Biochemist: The target is a GrpB family protein: LDIFVGVDKQQLERSVSALKQLGFEEKRDTLRTHQLCMLESTNEQDVALQVVELGSEFECFLTFRDKLRENSSLVGEYNSLKRECEGLEANAYREKKSAFIEGVLSSQ

The starting binder is a nanobody, numbered sequentially: QVQLQESGGGLVQAGGSLRLSCVASGRISRYAPMVWFRQAPGKERKFVAAIFRTVTYYAESVKGRFTISRDNAKNTVHLQMNSLKPEDTAVYYCHSEDGFTNQRYWGKGTQVTVSS

Predicted complex (target, then binder):
């Protein structure tokens, strides 16, 4: 389960510190910048956060989530893609998923 | 399944240059950062450089000496390492994590040794 958290400019470090006090820790060996931080729960299985500064290049993660939230047809397409790829080679699934995400993000 | 394969490591004298390459067996989304990490003996793995979409990031210890670039047509990321120092000696790992699913991919690493 991945949760995206958008934060205002220059609020990332404060937000990360607060999340650490709530039982999260920064993921090791991930890209960490002043605009992006990935954390995982120490208390709950498979819960991860991606803290993203609004206005940064990383905002695309929030944009994709928001487009899915706005359009149930896109959610249906995404879920059908996952089901159709069950049993496929992981590389083939990844390529189809990437194409879908890129298509959603390039549309207006 | 995606496999990342590093190449270009070796032994070089201080002040020299090396060019590392990382080739992915499948297409890597331009929305997946490509990252170089390195691990010196007895130390934790440390960030070196990353490319995400059009933006590059560098650790302070390598700024101005290392350049990361990406060739999406060849599914390849490069790390040009100039003005190498003995402290750059490490195993260099190519890494990517899909930012939408958190699936992580690591290469096996390539050894870089810088002698004085």
């Amino acid at each position: 389960l991945d949760i995206f958290v958008g934060v205002d400019k220059q609020q990332l470090e404060r937000s990360v510190s607060a999340l650490k006090q709530l039982g999260f820790e920064e993921k090791r060996d991930t890209l960490r910048t002043h605009q992006l931080c990935m954390l995982e729960s120490t208390n709950e299985q498979d819960v991860a956060l991606q803290v993203v500064e609004l206005g940064s290049e990383f905002e695309c993660f929030l944009t994709f989530r928001d487009k899915l939230r706005e359009n149930s047809s896109l959610v249906g397409e995404y879920n059908s893609l996952k089901r159709e790829c069950e049993g496929l080679e992981a590389n083939a699934y990844r390529e189809k998923k990437s194409a879908f995400i890129e298509g959603v993000l390039s549309s207006q | 399944q995606v496999q990342l394969q590093e190449s270009g490591g070796g032994l070089v004298q201080a002040g020299g240059s090396l060019r590392l390459s990382c080739v992915a067996s499948g297409r890597i989304s331009r929305y997946a950062p490509m990252v170089w990490f390195r691990q010196a003996p007895g130390k934790e793995r440390k960030f070196v450089a990353a490319i995400f979409r059009t933006v590059t990031y560098y650790a302070e210890s390598v700024k101005g000496r290392f350049t990361i670039s990406r060739d999406n047509a060849k599914n390849t990321v490069h790390l040009q390492m100039n003005s190498l120092k003995p402290e750059d000696t490490a195993v260099y790992y190519c890494h990517s994590e899909d930012g939408f699913t958190n699936q992580r991919y690591w290469g096996k690493g390539t050894q870089v040794t810088v002698s004085s």

How does it sit?

Structural biologist: CDR1 and CDR2 lie against target helices, CDR3 reaches helices, strands and a loop, and the framework covers that loop around target Asp29 and Leu31. All structures and binding changes here are computed, not measured.

Biochemist: Take binder serine 29 to tyrosine, in CDR1. The serine hydrogen-bonds to target Glu102. Worth it?

Structural biologist: Not for binding; no change is expected. Tyrosine gives up that bond and finds no steady contact. The starting design remains our reference.

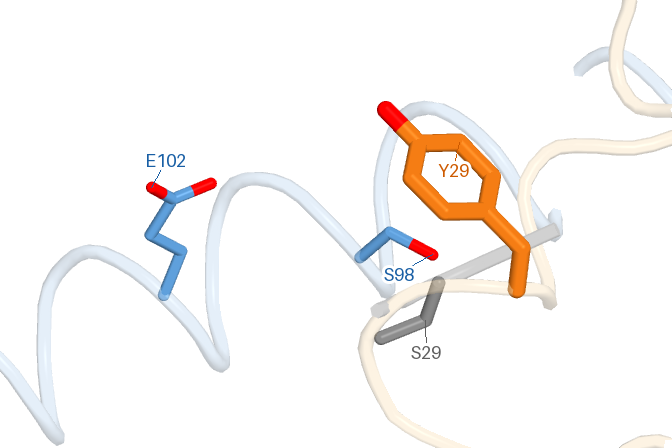
Serine 29 to tyrosine near target Ser98 and Glu102, with the old side chain gray, the new one orange and target residues blue. The close-ups each come from a single predicted structure, whose polar contacts are dashed; the text follows the consensus of the predictions, so the two can differ.

Biochemist: CDR3's Gln103 hydrogen-bonds to target Arg94. Does glutamine 103 to glutamate lose affinity?

Structural biologist: No, predicted affinity is preserved. Glutamate forms a salt bridge with target Lys97 instead, apparently an even trade. We keep glutamine.

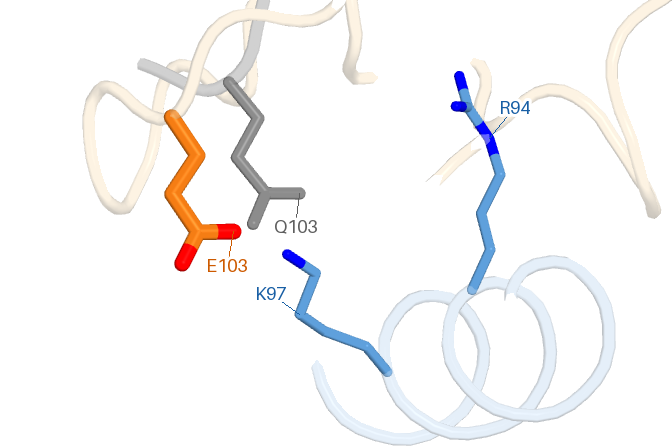
Glutamine 103 to glutamate, with target Arg94 and Lys97.

Biochemist: CDR3's Tyr105 only grazes target Arg94. Does tyrosine 105 to phenylalanine outperform the reference?

Structural biologist: No, predicted performance is on par. Phenylalanine rests against Arg94, evidently to little effect, so tyrosine stays.

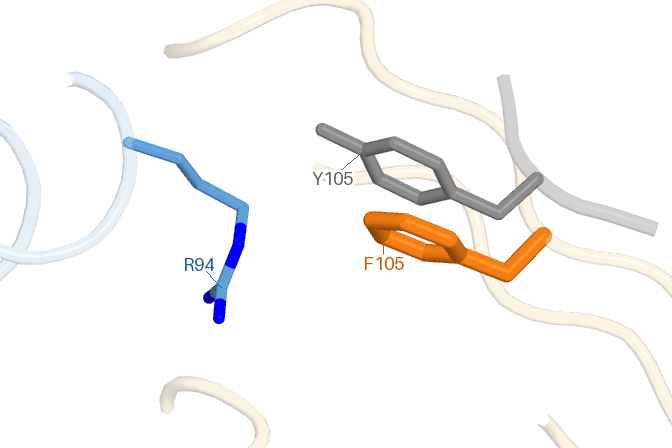
Tyrosine 105 to phenylalanine, with target Arg94.

Biochemist: What about serine 29 to tryptophan with tyrosine 57 to phenylalanine? The serine bonds to target Glu102; the CDR2 tyrosine lies against target Thr33 and Phe58.

Structural biologist: A gain is predicted, making this the reference. Phenylalanine keeps the same partners. Tryptophan covers target Ser98, Ile101 and Glu102 and hydrogen-bonds to Glu102. Its indole may supply packing and a bond where tyrosine managed neither, though this pair cannot assign credit.

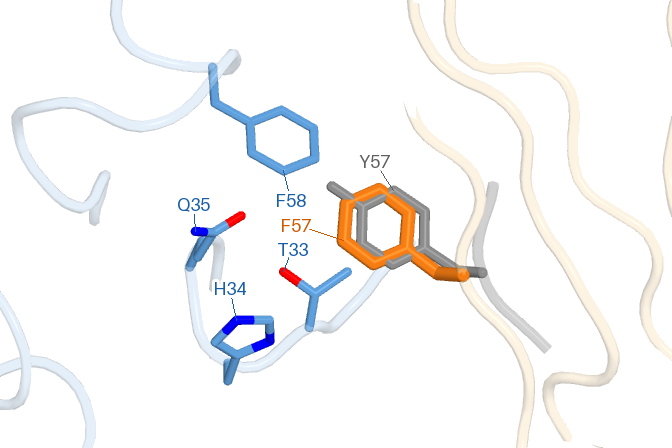
Tyrosine 57 to phenylalanine, with target Thr33, His34, Gln35 and Phe58.

Biochemist: CDR2's Arg53 grips target Glu57 by a salt bridge and a backbone hydrogen bond; CDR3's His95 brushes target Asp29. Does arginine 53 to glycine with histidine 95 to tyrosine lose affinity?

Structural biologist: Yes, the predicted loss is large, and the model cannot place this mutant reliably. Removing arginine's grip could explain it, but so could crowding by tyrosine.

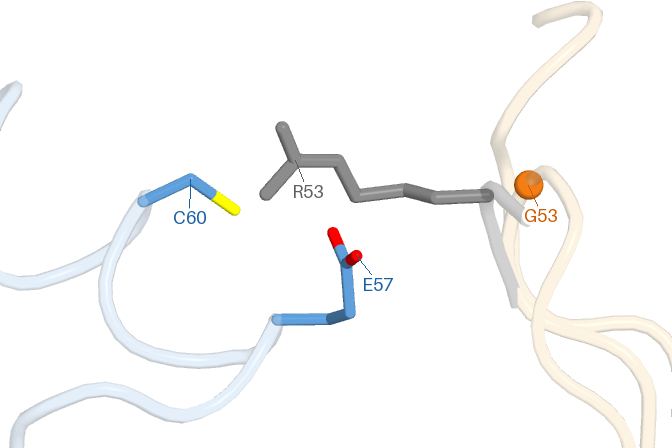
Arginine 53 to glycine, laid onto the earlier design's pose, with target Glu57 and Cys60.

Biochemist: CDR1's Tyr31 contacts target Cys60, Glu102 and Leu105; CDR2's Phe52 contacts target Glu57, Phe58 and Phe61. Does tyrosine 31 to leucine with phenylalanine 52 to tyrosine beat the reference?

Structural biologist: No, it is predicted to do far worse, with no trustworthy binding arrangement. Losing one ring and adding a hydroxyl to another may disrupt largely nonpolar packing.

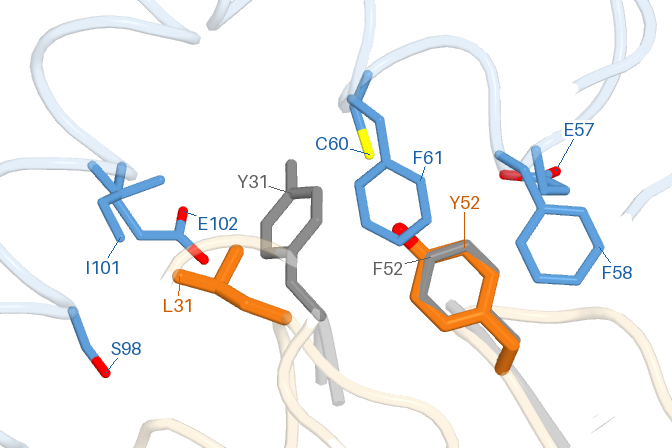
Tyrosine 31 to leucine and phenylalanine 52 to tyrosine, with target Glu57, Phe58, Cys60, Phe61 and Glu102 among the residues drawn.

Biochemist: Consider arginine 30 to isoleucine with threonine 54 to arginine. CDR1's Arg30 hardly reaches target Glu102; CDR2's Thr54 hydrogen-bonds to target Glu57. Worth it?

Structural biologist: Probably, yes. A gain is predicted, and both carry forward. Arg54 forms a salt bridge with Glu57, while Ile30 has no lasting target contact. Charge pairing is a tempting explanation, but the mutations come together.

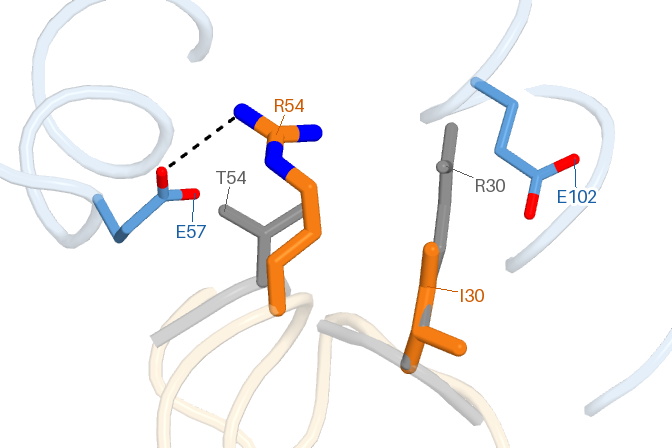
Arginine 30 to isoleucine and threonine 54 to arginine, with target Glu57 and Glu102.

Biochemist: Binder Trp29 covers target Ser98, Ile101 and Glu102. Does tryptophan 29 to serine lose affinity?

Structural biologist: Yes, predicted affinity falls. Serine barely reaches that helix, and new polar contacts elsewhere don't compensate. This isolates tryptophan's contribution, probably its broad packing, and we keep it.

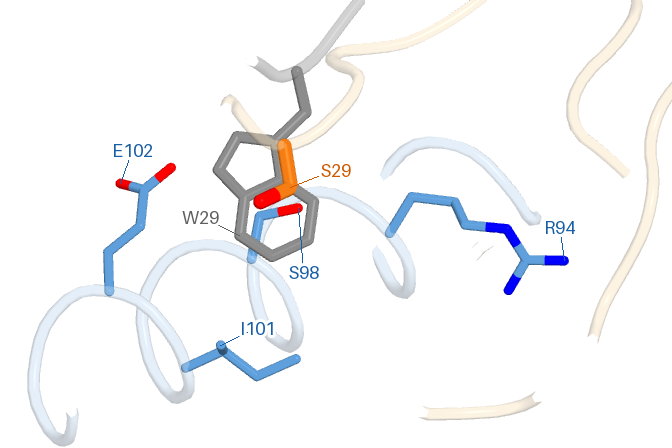
Tryptophan 29 to serine, with target Arg94, Ser98, Ile101 and Glu102.

Biochemist: CDR2's Val55 rests on target Glu57. Is it correct that valine 55 to tyrosine outperforms the reference?

Structural biologist: Incorrect; it underperforms in the prediction. Tyrosine still touches Glu57, but binder Arg53 loses its packing and salt bridge there. The ring may crowd out its neighbour.

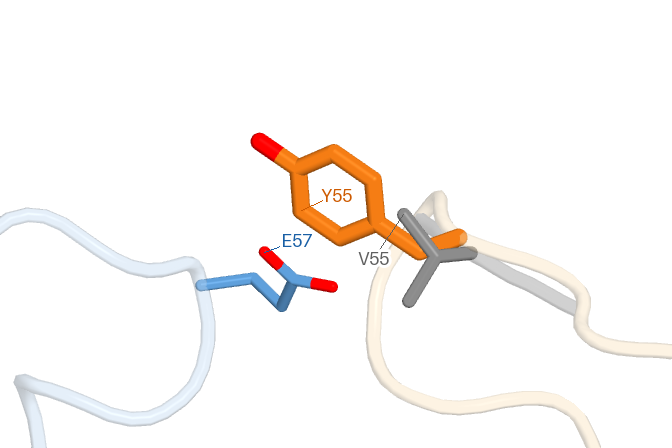
Valine 55 to tyrosine, with target Glu57.

Biochemist: In CDR3, Asp98 forms a salt bridge with target Lys97, and Thr101 leans on that lysine. Is aspartate 98 to asparagine with threonine 101 to valine worthwhile?

Structural biologist: Probably not; binding is predicted to fall. Valine keeps the packing, but asparagine merely skims target Ser98. The lost charge pair is a plausible cause, though it isn't isolated.

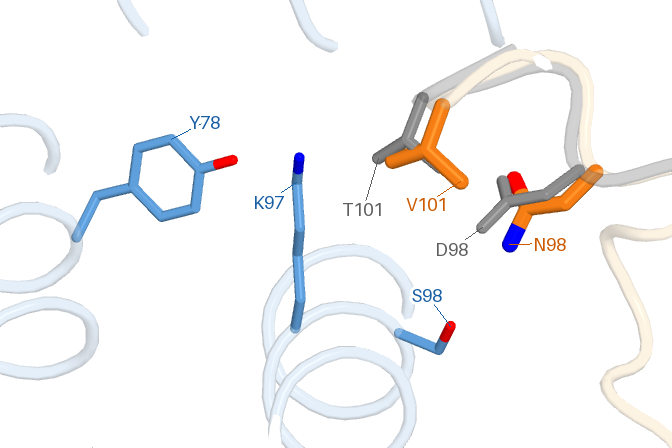
Aspartate 98 to asparagine and threonine 101 to valine, with target Tyr78, Lys97 and Ser98.

Biochemist: Does threonine 101 to glutamate, at that same contact with target Lys97, lose affinity?

Structural biologist: No, it gains predicted affinity and becomes the reference. Glutamate forms salt bridges with target Lys82 and Lys97 and hydrogen-bonds to target Tyr78 and Tyr93. Its reach and negative charge seem well matched to this cluster of donors.

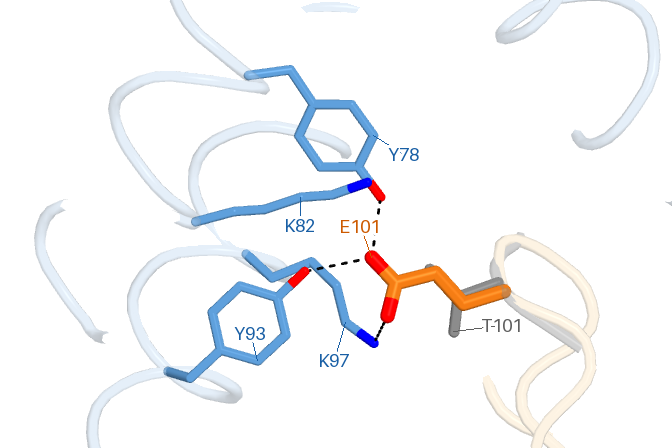
Threonine 101 to glutamate, with target Tyr78, Lys82, Tyr93 and Lys97.

Biochemist: CDR3's Glu97 touches target Thr30 and Leu31, bonding to Leu31's backbone, and binder Trp29 covers its helix. Does glutamate 97 to glutamine with tryptophan 29 to serine beat the reference?

Structural biologist: No, it is predicted to underperform. Glutamine loses the backbone bond and lies against target Thr30 and Met38; serine again makes scant contact. Removing tryptophan already hurts alone, so glutamine's share is unclear.

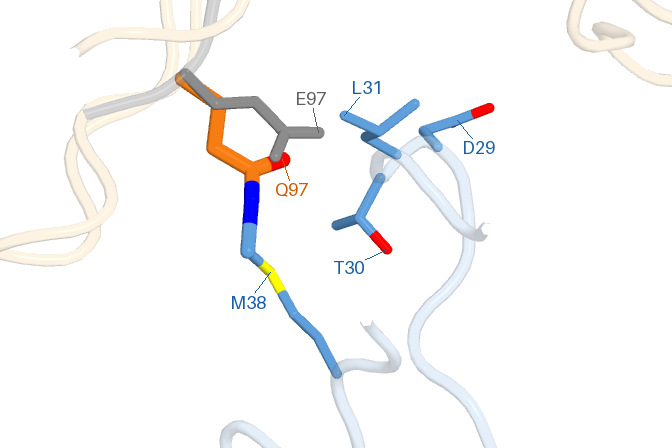
Glutamate 97 to glutamine, with target Asp29, Thr30, Leu31 and Met38.

Biochemist: CDR1's Pro33 sits against target Leu31. Is proline 33 to alanine worth it?

Structural biologist: Probably, yes. A gain is predicted, and this becomes the reference. Alanine has less contact with Leu31, so contacts don't explain it. Perhaps the loop settles more easily without proline's rigid ring.

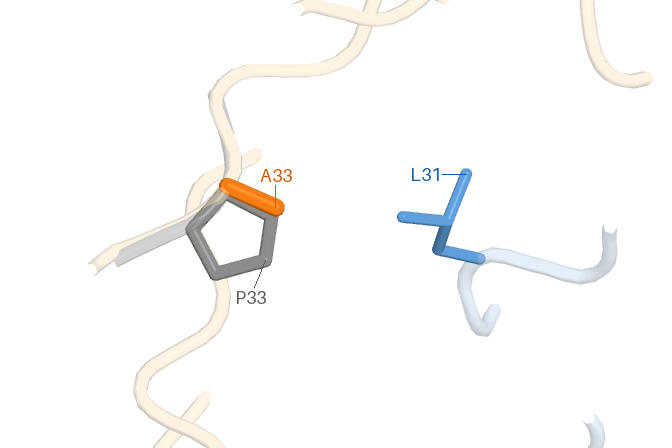
Proline 33 to alanine, with target Leu31.

Biochemist: Binder Phe52 now contacts target Glu57, Phe58, Cys60 and Phe61, and binder Arg54 pairs with that glutamate. Does phenylalanine 52 to tyrosine with arginine 54 to histidine lose affinity?

Structural biologist: Yes, a loss is predicted. Tyrosine lets go of Cys60, and histidine holds no steady contact. Either could be responsible.

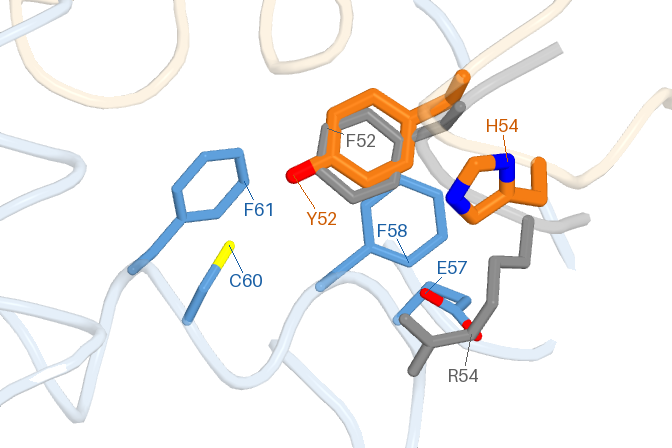
Phenylalanine 52 to tyrosine and arginine 54 to histidine, with target Glu57, Phe58, Cys60 and Phe61.

Biochemist: CDR3's Gly99 bonds through its backbone to target Gln50. Does glycine 99 to threonine, with phenylalanine 52 to tryptophan on that same helical patch, outperform the reference?

Structural biologist: No, it is predicted to fall far behind. Tryptophan keeps phenylalanine's partners, while threonine trades the backbone bond for packing against target Phe4, Gln50 and Phe61. Binder Val35 also loses target Leu31, so added bulk may shift the fit.

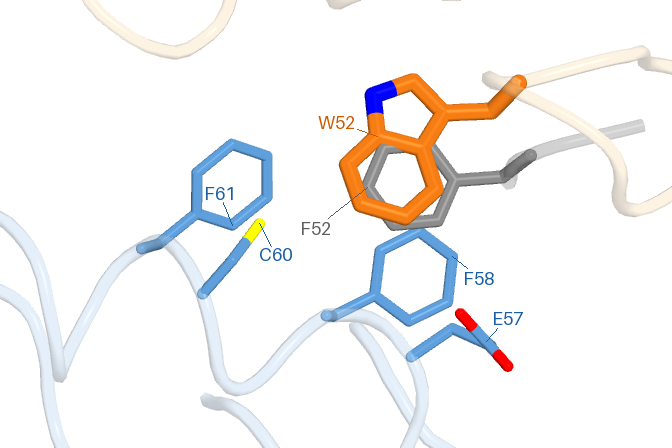
Phenylalanine 52 to tryptophan, with target Glu57, Phe58, Cys60 and Phe61.

Biochemist: And phenylalanine 52 to tryptophan with arginine 104 to glutamine? That CDR3 arginine lies against target Thr30 and the like-charged Lys27. Worth it?

Structural biologist: Probably not; predicted binding falls sharply. Glutamine barely reaches either residue, tryptophan loses target Phe61, and binder Arg45 loses its salt bridge to target Asp29. The shared tryptophan is suspect, though it never appears alone.

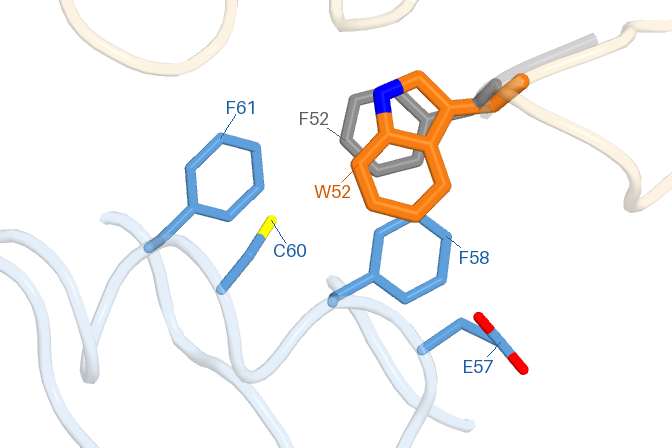
Phenylalanine 52 to tryptophan in this mutant, with target Glu57, Phe58, Cys60 and Phe61.

Biochemist: Binder Arg54 has its salt bridge to target Glu57. Does arginine 54 to threonine lose affinity?

Structural biologist: No, predicted affinity is preserved, and the reference stands. Threonine's hydrogen bond to Glu57 seems sufficient. The earlier paired gain may therefore owe something to binder Ile30, although its contacts don't show why.

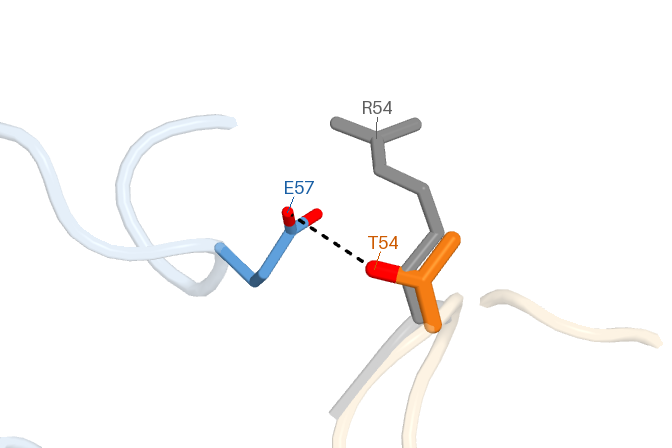
Arginine 54 to threonine, with target Glu57.

Biochemist: Which design is best overall?

Structural biologist: The one carrying Trp29, Ile30, Ala33, Arg54, Phe57 and Glu101. It has a confidently modelled interface and is predicted to bind far better than the start: QVQLQESGGGLVQAGGSLRLSCVASGRIWIYAAMVWFRQAPGKERKFVAAIFRRVTFYAESVKGRFTISRDNAKNTVHLQMNSLKPEDTAVYYCHSEDGFENQRYWGKGTQVTVSS

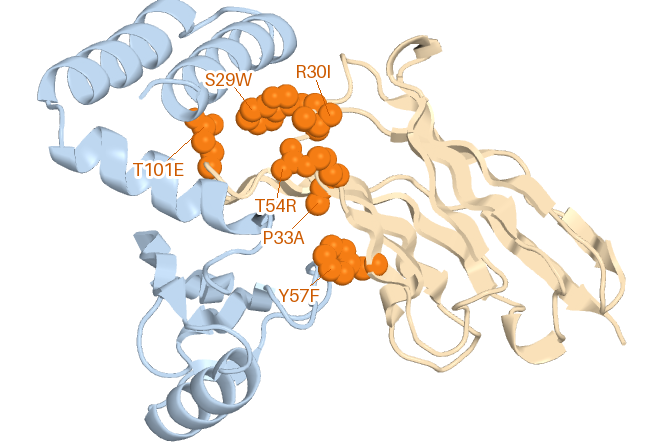
The whole final complex, target pale blue and binder pale orange, with side chains that differ from the start as orange spheres.

Biochemist: So what does this target want?

Structural biologist: The predictions favor tryptophan at binder position 29 against the target's Ser98 to Glu102 stretch, glutamate at 101 among the target's lysines and tyrosines, and alanine over proline at 33. The binder's Tyr31, Phe52 and Phe100 cover the nonpolar helical surface, while its framework holds the target loop around Leu31. Target Glu57 is served by binder Arg53, with either arginine or threonine at 54.

They argue against serine at binder position 29 and a bulky ring at 55. Less certainly, because the evidence comes from paired mutations, they favor keeping the binder's Arg53, Asp98 and Gly99 and avoiding anything larger than phenylalanine at 52.